Student: The target is a cytosolic protein from Shouchella, possibly just one domain of it: MYDGRDLTELEGISPHMWTDEELAFFHHGMQQLSAYLNIQGNSRHNQILKEIERRGGLQKVDQSFS

The starting binder is an 80-residue miniprotein: MKKKKIKKAIKRLLSNIKKPTDSEELEELVDELMEADADSVEELKELLKEAIKRIPISSSRAVKAFRAILRLILFFVPDQ

Where do they meet?

Tutor: The binder's fourth helix lies across target Y2, L7, F25, F26 and M30, beside the acidic D3, D6 and E11. Its first helix meets target L33 and Y36. The structures and binding outcomes here are all computed, not measured.

Student: Does K5R/N16K/P78K strengthen or weaken the complex?

Tutor: It is predicted to strengthen it, and becomes the working design. In the binder's tail, P78 only touched target N38, whereas K78 lies along Y36, L37 and N38 and forms a backbone hydrogen bond with Y36. Proline lacks the amide hydrogen for such pairing, which may matter, though the three changes share the credit. R5 still rests on target Y36, and position 16 trades hydrogen bonds with target Q32 and S66 for one with H28.

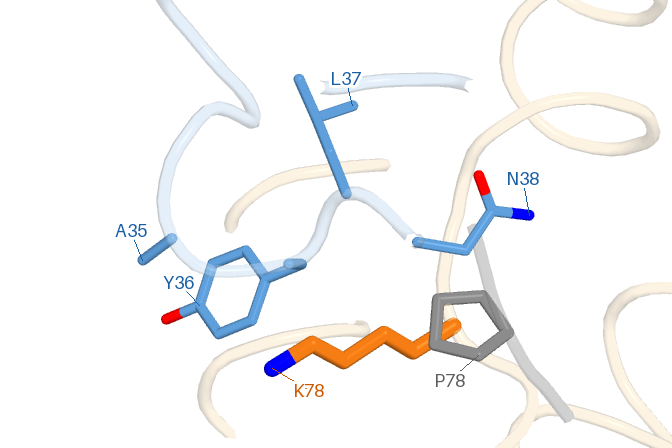
P78K beside target A35, Y36, L37 and N38, with the old side chain gray, the new one orange and target residues blue. Throughout, dashed lines are the polar contacts of just the one model drawn; a bond that most other predictions lack is treated as absent in the text.

Student: Suppose K18L/F76W/K78I were present. Would this become a poorer binder?

Tutor: Yes, a far poorer one in the prediction, with no reliable bound arrangement. Loop residue K18 had no steady contact, but F76 sat among target L7, M30, Q40, G41 and R44. Tryptophan may be too large there, or isoleucine may disturb the tail's pairing with target Y36.

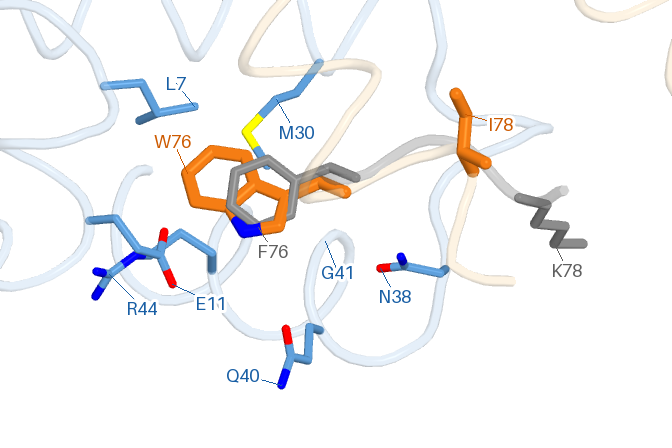
F76W and K78I with target L7, M30, N38, Q40, G41 and R44.

Student: What would you expect from I10F/K64M/V77A?

Tutor: Expect much weaker binding, again without a dependable pose. Binder I10 and V77 only grazed the target, while K64 formed a salt bridge with target D3 that uncharged methionine cannot make. A bulkier residue at 10 could also strain the binder's own fold.

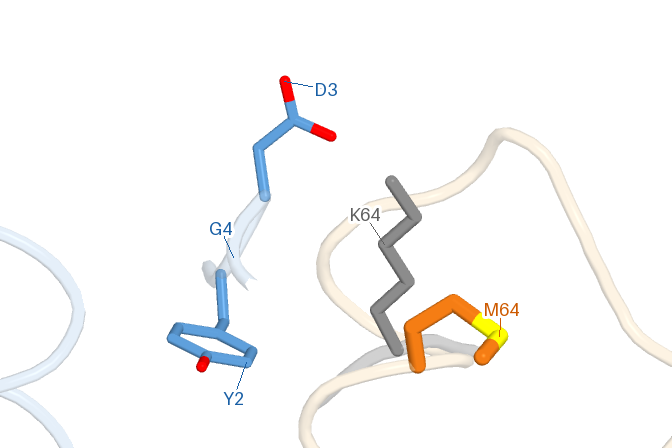
K64M laid onto the earlier design's pose, near target Y2, D3 and G4.

Student: Does K16D/K64R/A65L/F75E strengthen or weaken the complex?

Tutor: It weakens it greatly in the model. F75, on the fourth helix, covered target L7, T8 and E11. Glutamate gives up that packing and puts a negative charge beside E11, making it the likeliest culprit. The others keep their main partners on the target: D16 bonds to H28, R64 pairs with D3, and L65 touches F25.

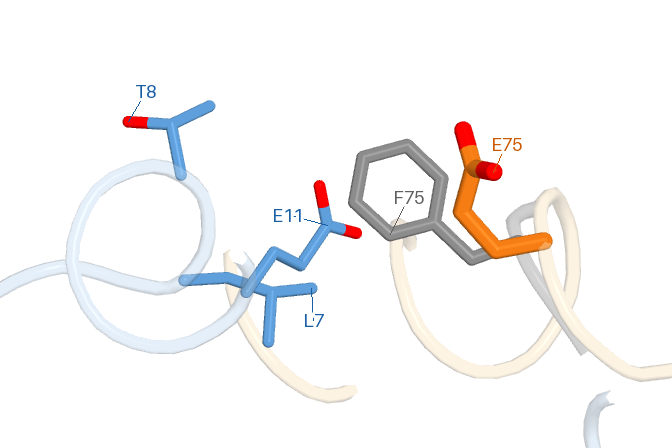
F75E beside target L7, T8 and E11.

Student: Suppose we had K16E/K18D/R61I/A65I. Would it be a poorer binder?

Tutor: Yes, much poorer by prediction, and no convincing complex forms. Three positive charges disappear and two negative ones arrive, plausibly a bad match for an acidic site. Isoleucine at 61 cannot keep arginine's salt bridge with target E21, and at 65 it may crowd target F25.

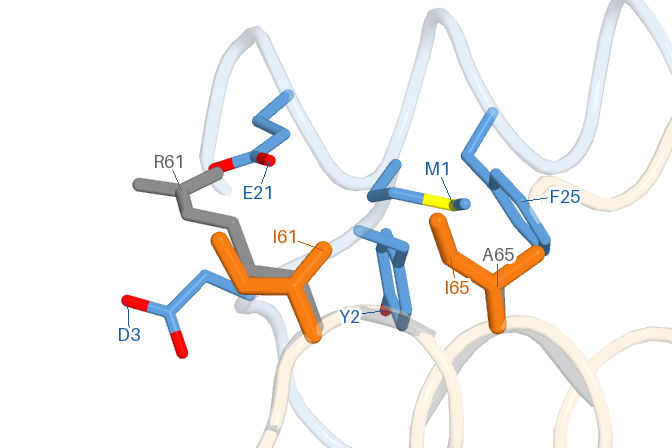
R61I and A65I laid onto the earlier design's pose, near target M1, Y2, D3, E21 and F25.

Student: What would you expect from R61P alone?

Tutor: Expect roughly unchanged binding, so the working design stays. Arginine lay against target M1, Y2 and D3 and paired with E21, while proline touches only M1. That salt bridge therefore looks dispensable. New hydrogen bonds from binder K16 and K18 to the backbone of target S66 and Q63 may compensate.

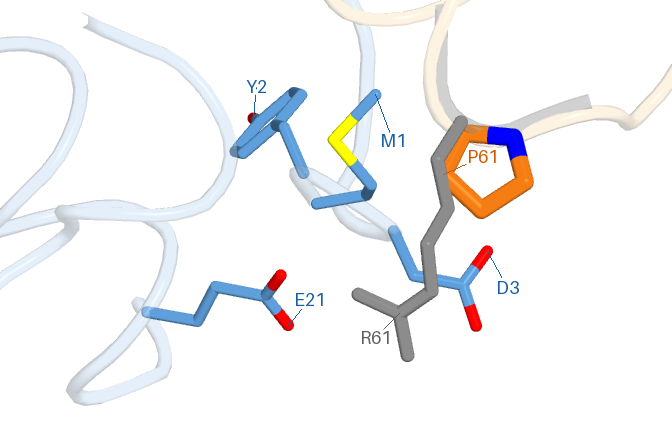
R61P near target M1, Y2, D3 and E21.

Student: Does R5H/K64Q/K78R strengthen or weaken the complex?

Tutor: It is predicted to weaken it. H5 still rests on target Y36, and R78 keeps the tail's contacts while adding a hydrogen bond to target A35. Q64, however, loses the salt bridge with target D3 and merely brushes Y2 and G4. I suspect that lost charge, though it isn't isolated.

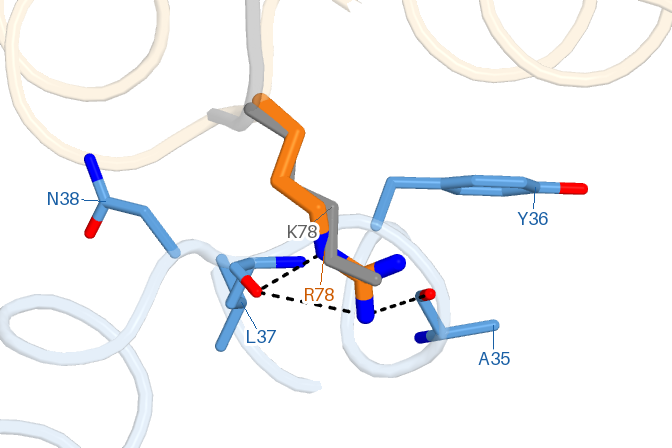
K78R beside target A35, Y36, L37 and N38.

Student: Suppose I6Q/K16T/V77Y/K78T were present. Would binding suffer?

Tutor: Yes, severely in the model, which finds no trustworthy pose. I6 gave the first helix a nonpolar contact with target Y36, and K16 reached target H28. Polar glutamine and short threonine may serve those roles poorly, but the tail changes at two positions too, so the cause stays open.

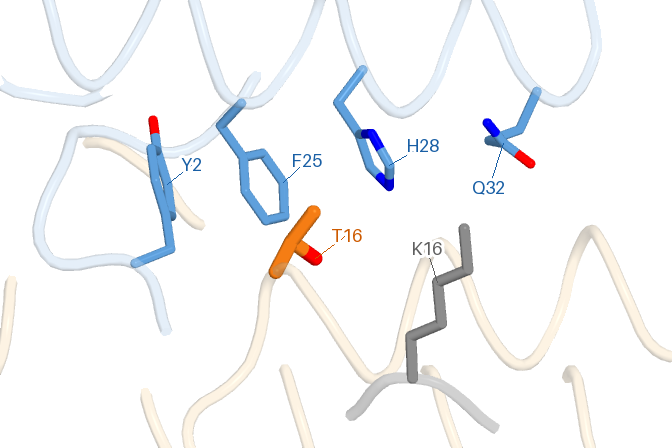
K16T laid onto the earlier design's pose, near target Y2, F25, H28 and Q32.

Student: What would you expect from F76L?

Tutor: Expect weaker binding, probably. Leucine keeps the backbone hydrogen bond with target N38 and still touches L7, Q40, G41 and R44, but no longer reaches M30. Binder K64 and A68 also lose contact with target Y2. Being nonpolar seems insufficient here; the pocket appears to need the ring's reach.

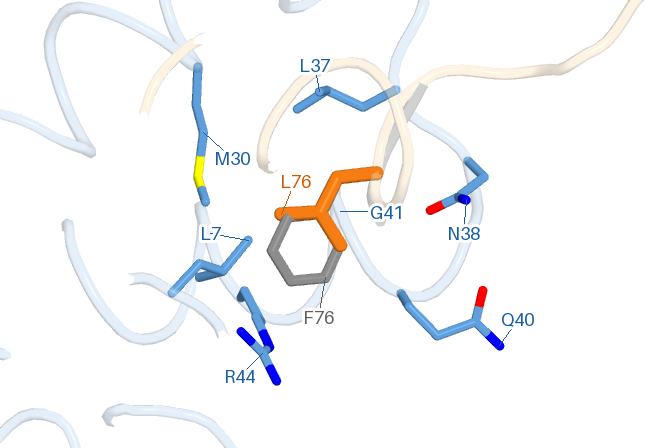
F76L among target L7, M30, L37, N38, Q40, G41 and R44.

Student: Does R71M/L72M/F76L strengthen or weaken the complex?

Tutor: It weakens the modelled complex. M72 keeps leucine's contacts with target F26, G29 and M30. M71 retains target L7 but loses T8 and the salt bridge with D6, and L76 misses M30 and R44. Since F76L is unfavorable alone, we can't conclude that either methionine does harm.

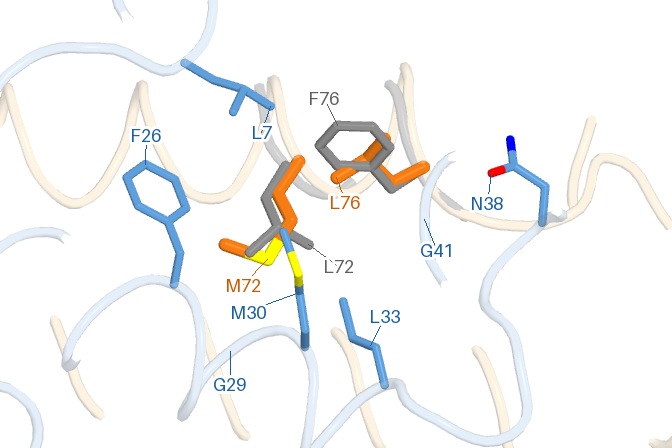
F76L and L72M with target L7, F26, G29, M30, L33, N38 and G41.

Student: Suppose K2Q/E32D/R61P/R71Y were present. Would it become a poorer binder?

Tutor: No, a better one by prediction, and this becomes the working design. Y71 gives up arginine's salt bridge with target D6 but still lies against D6, L7 and T8, where a broad ring may pack well. P61 again touches only target M1, and the binder's loop gains contacts with target Q63, F65 and S66. R61P was neutral alone and positions 2 and 32 make no steady contact, so tyrosine is a plausible contributor, but an unproven one.

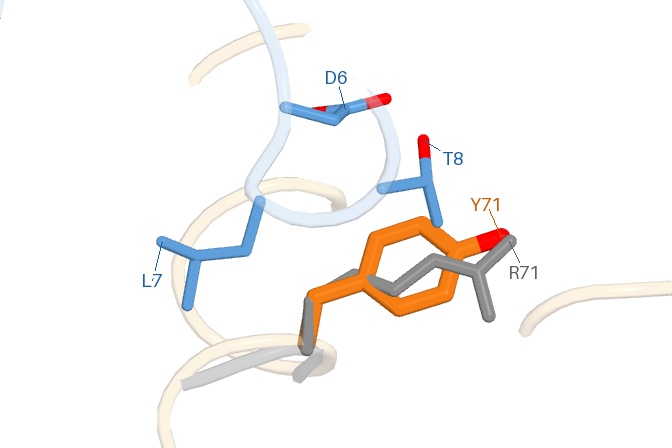
R71Y beside target D6, L7 and T8.

Student: What would you expect from I17S/A68W/I69K/K78Q?

Tutor: Expect weaker binding, most likely. Loop residue I17 lay against target F25, S64 and F65, and serine holds none of them. W68 swaps target Y2 for L7, while K69 leaves F65 and bonds to the backbone of S66. Q78 preserves the tail's pairing. The first helix also loses contacts, so perhaps the large tryptophan shifts the binder.

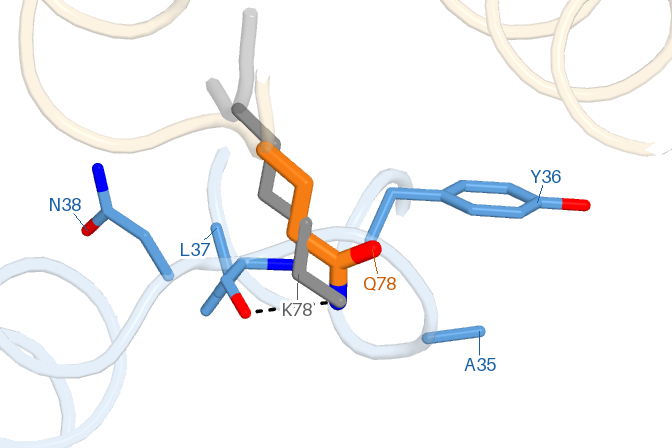
K78Q beside target A35, Y36, L37 and N38.

Student: Does I17W/I69V/F75N strengthen or weaken the complex?

Tutor: It is predicted to weaken it sharply. W17 makes no steady contact, and V69 keeps target F25 but loses F65. N75 retains the backbone hydrogen bond to target N38 while giving up the ring's packing on L7 and E11. As with glutamate, a polar residue at 75 accompanies a large drop, though neither appears alone.

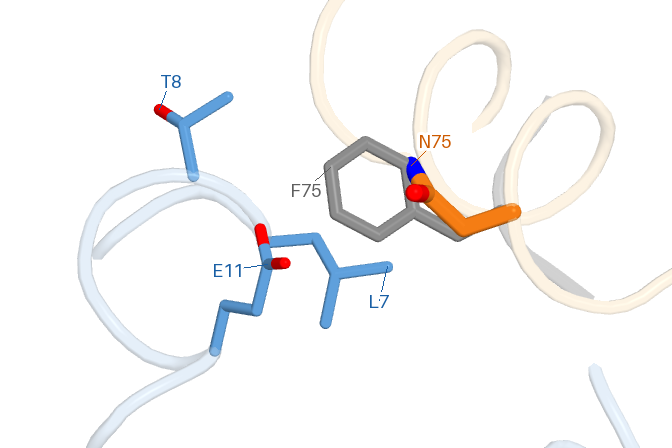
F75N beside target L7, T8 and E11.

Student: Suppose F76N were present. Would binding be poorer?

Tutor: Yes, the prediction is poorer. Asparagine keeps the backbone bond with target N38, but of the pocket residues it touches only G41, leaving L7, M30, Q40 and R44. Together with leucine, this suggests that the backbone bond cannot make up for an underfilled pocket.

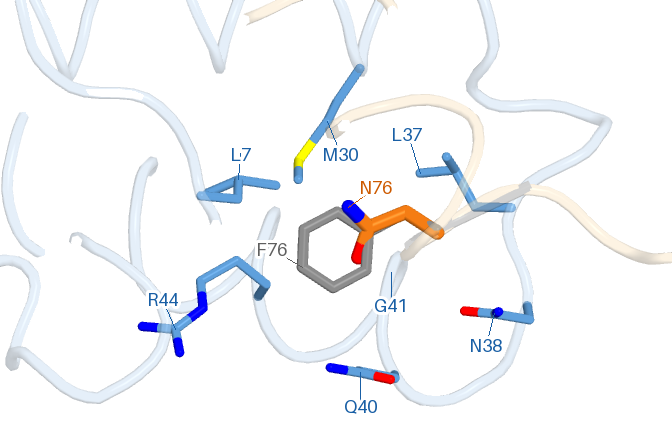
F76N among target L7, M30, L37, N38, Q40, G41 and R44.

Student: What would you expect from I69M?

Tutor: Expect weaker binding. In the middle of the fourth helix, methionine stays on target F25 but exchanges F65 for G29. Binder K18 also loses target M1 and Q63, and K78 loses L37. The longer chain may nudge the interface out of place.

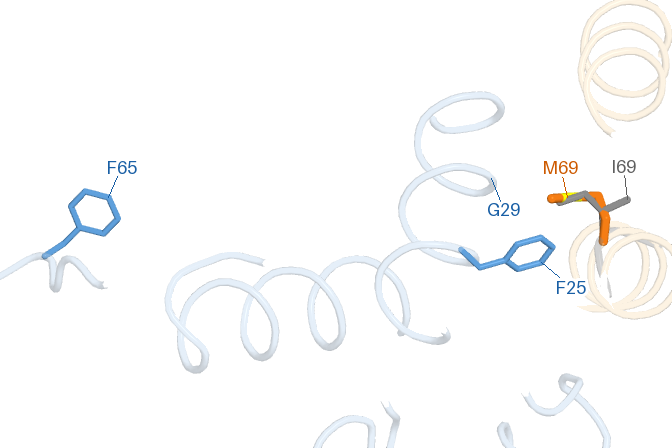
I69M near target F25, G29 and F65.

Student: Does P61V strengthen or weaken the complex?

Tutor: It weakens it in the prediction, even though valine touches target Y2 and D3 as well as M1. Binder K16 loses the hydrogen bonds it now makes with target Q32 and S66. Valine may suit this end of the helix less well than proline or arginine; the added contacts bring no net gain.

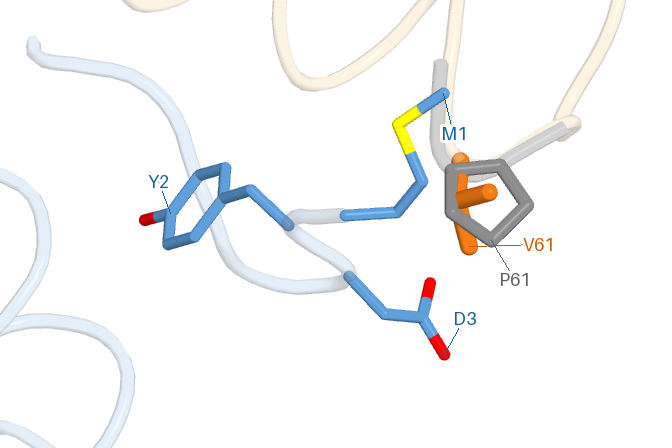
P61V near target M1, Y2 and D3.

Student: Suppose K16A were present. Would this be a poorer binder?

Tutor: Yes, poorer as modelled. Lysine reached from the binder's loop to hydrogen-bond with target Q32 and also bonded to S66. Alanine makes no steady contact, which suggests this position needs a polar side chain with some reach.

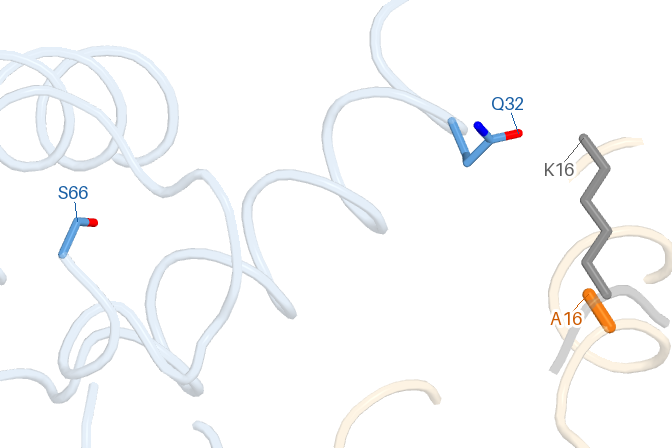
K16A near target Q32 and S66.

Student: What would you expect from I69N?

Tutor: Expect stronger binding, probably, and it becomes the working design. Asparagine keeps target F25 and loses F65, as do binder L13 and I17, while K16 loses its backbone bond with S66. Meanwhile, binder P61 gains a backbone hydrogen bond with target Y2. The helix may seat better there, but the contacts don't fully explain the gain, since methionine also gives up F65 and fares worse.

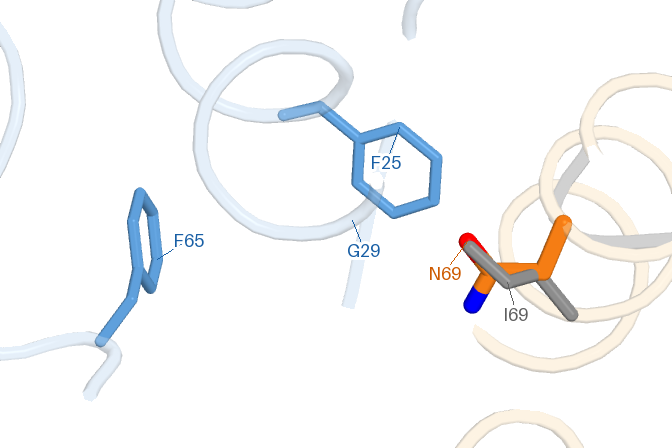
I69N near target F25, G29 and F65.

Student: Does A9I/F75M/F76L strengthen or weaken the complex?

Tutor: It greatly weakens the predicted complex. M75 keeps target L7 but loses E11, and L76 loses M30 and R44. On the first helix, I9 touches target L33 instead of Y36, and binder L13 loses L33. The P61 bond with target Y2 goes too. Removing both rings probably contributes, although the bulkier residue at 9 may share the blame.

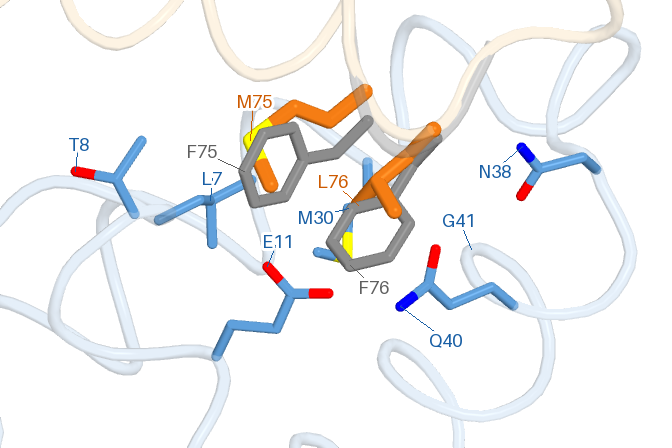
F76L and F75M with target L7, T8, E11, M30, N38, Q40 and G41.

Student: Which design is best overall?

Tutor: The one carrying K2Q/K5R/N16K/E32D/R61P/I69N/R71Y/P78K. It is predicted to bind far better than the start, with a confidently modelled interface.

Its sequence is: MQKKRIKKAIKRLLSKIKKPTDSEELEELVDDLMEADADSVEELKELLKEAIKRIPISSSPAVKAFRANLYLILFFVKDQ

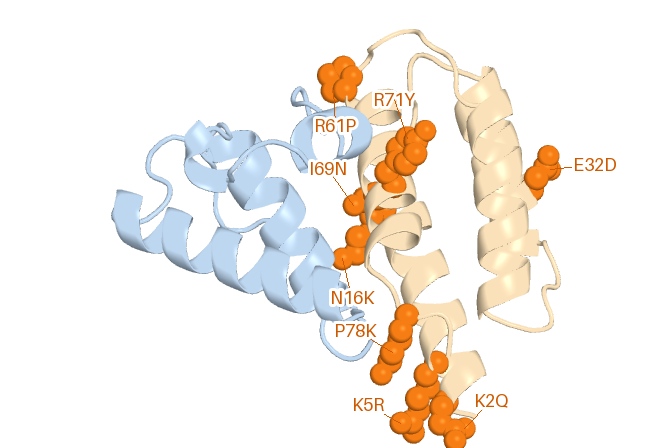
The whole final complex, with the target pale blue, the binder pale orange and side chains that differ from the start as orange spheres.

Student: What does this target want from a binder?

Tutor: The predictions favor a fourth helix with a nonpolar face: F76 reaching target M30, F75 covering L7 and E11, L72 against F26 and M30, and small alanines at 65 and 68 beside F25. The evidence is firmest for F76, where leucine and asparagine each lose ground alone. Tyrosine fits at 71, asparagine is preferred to isoleucine or methionine at 69, and proline beats valine at 61.

Around that face, they favor a positive charge at 64 for target D3, lysine at 16 for target Q32, and a residue at 78 whose backbone can pair with target Y36. Binder I6, A9 and L13 supply nonpolar contacts with target Y36 and L33.

They argue against shrinking F76 and, less cleanly, against polar residues at 75, especially an acid beside target E11, or extra bulk at 68 and 76. Additional contacts alone don't guarantee better predicted binding.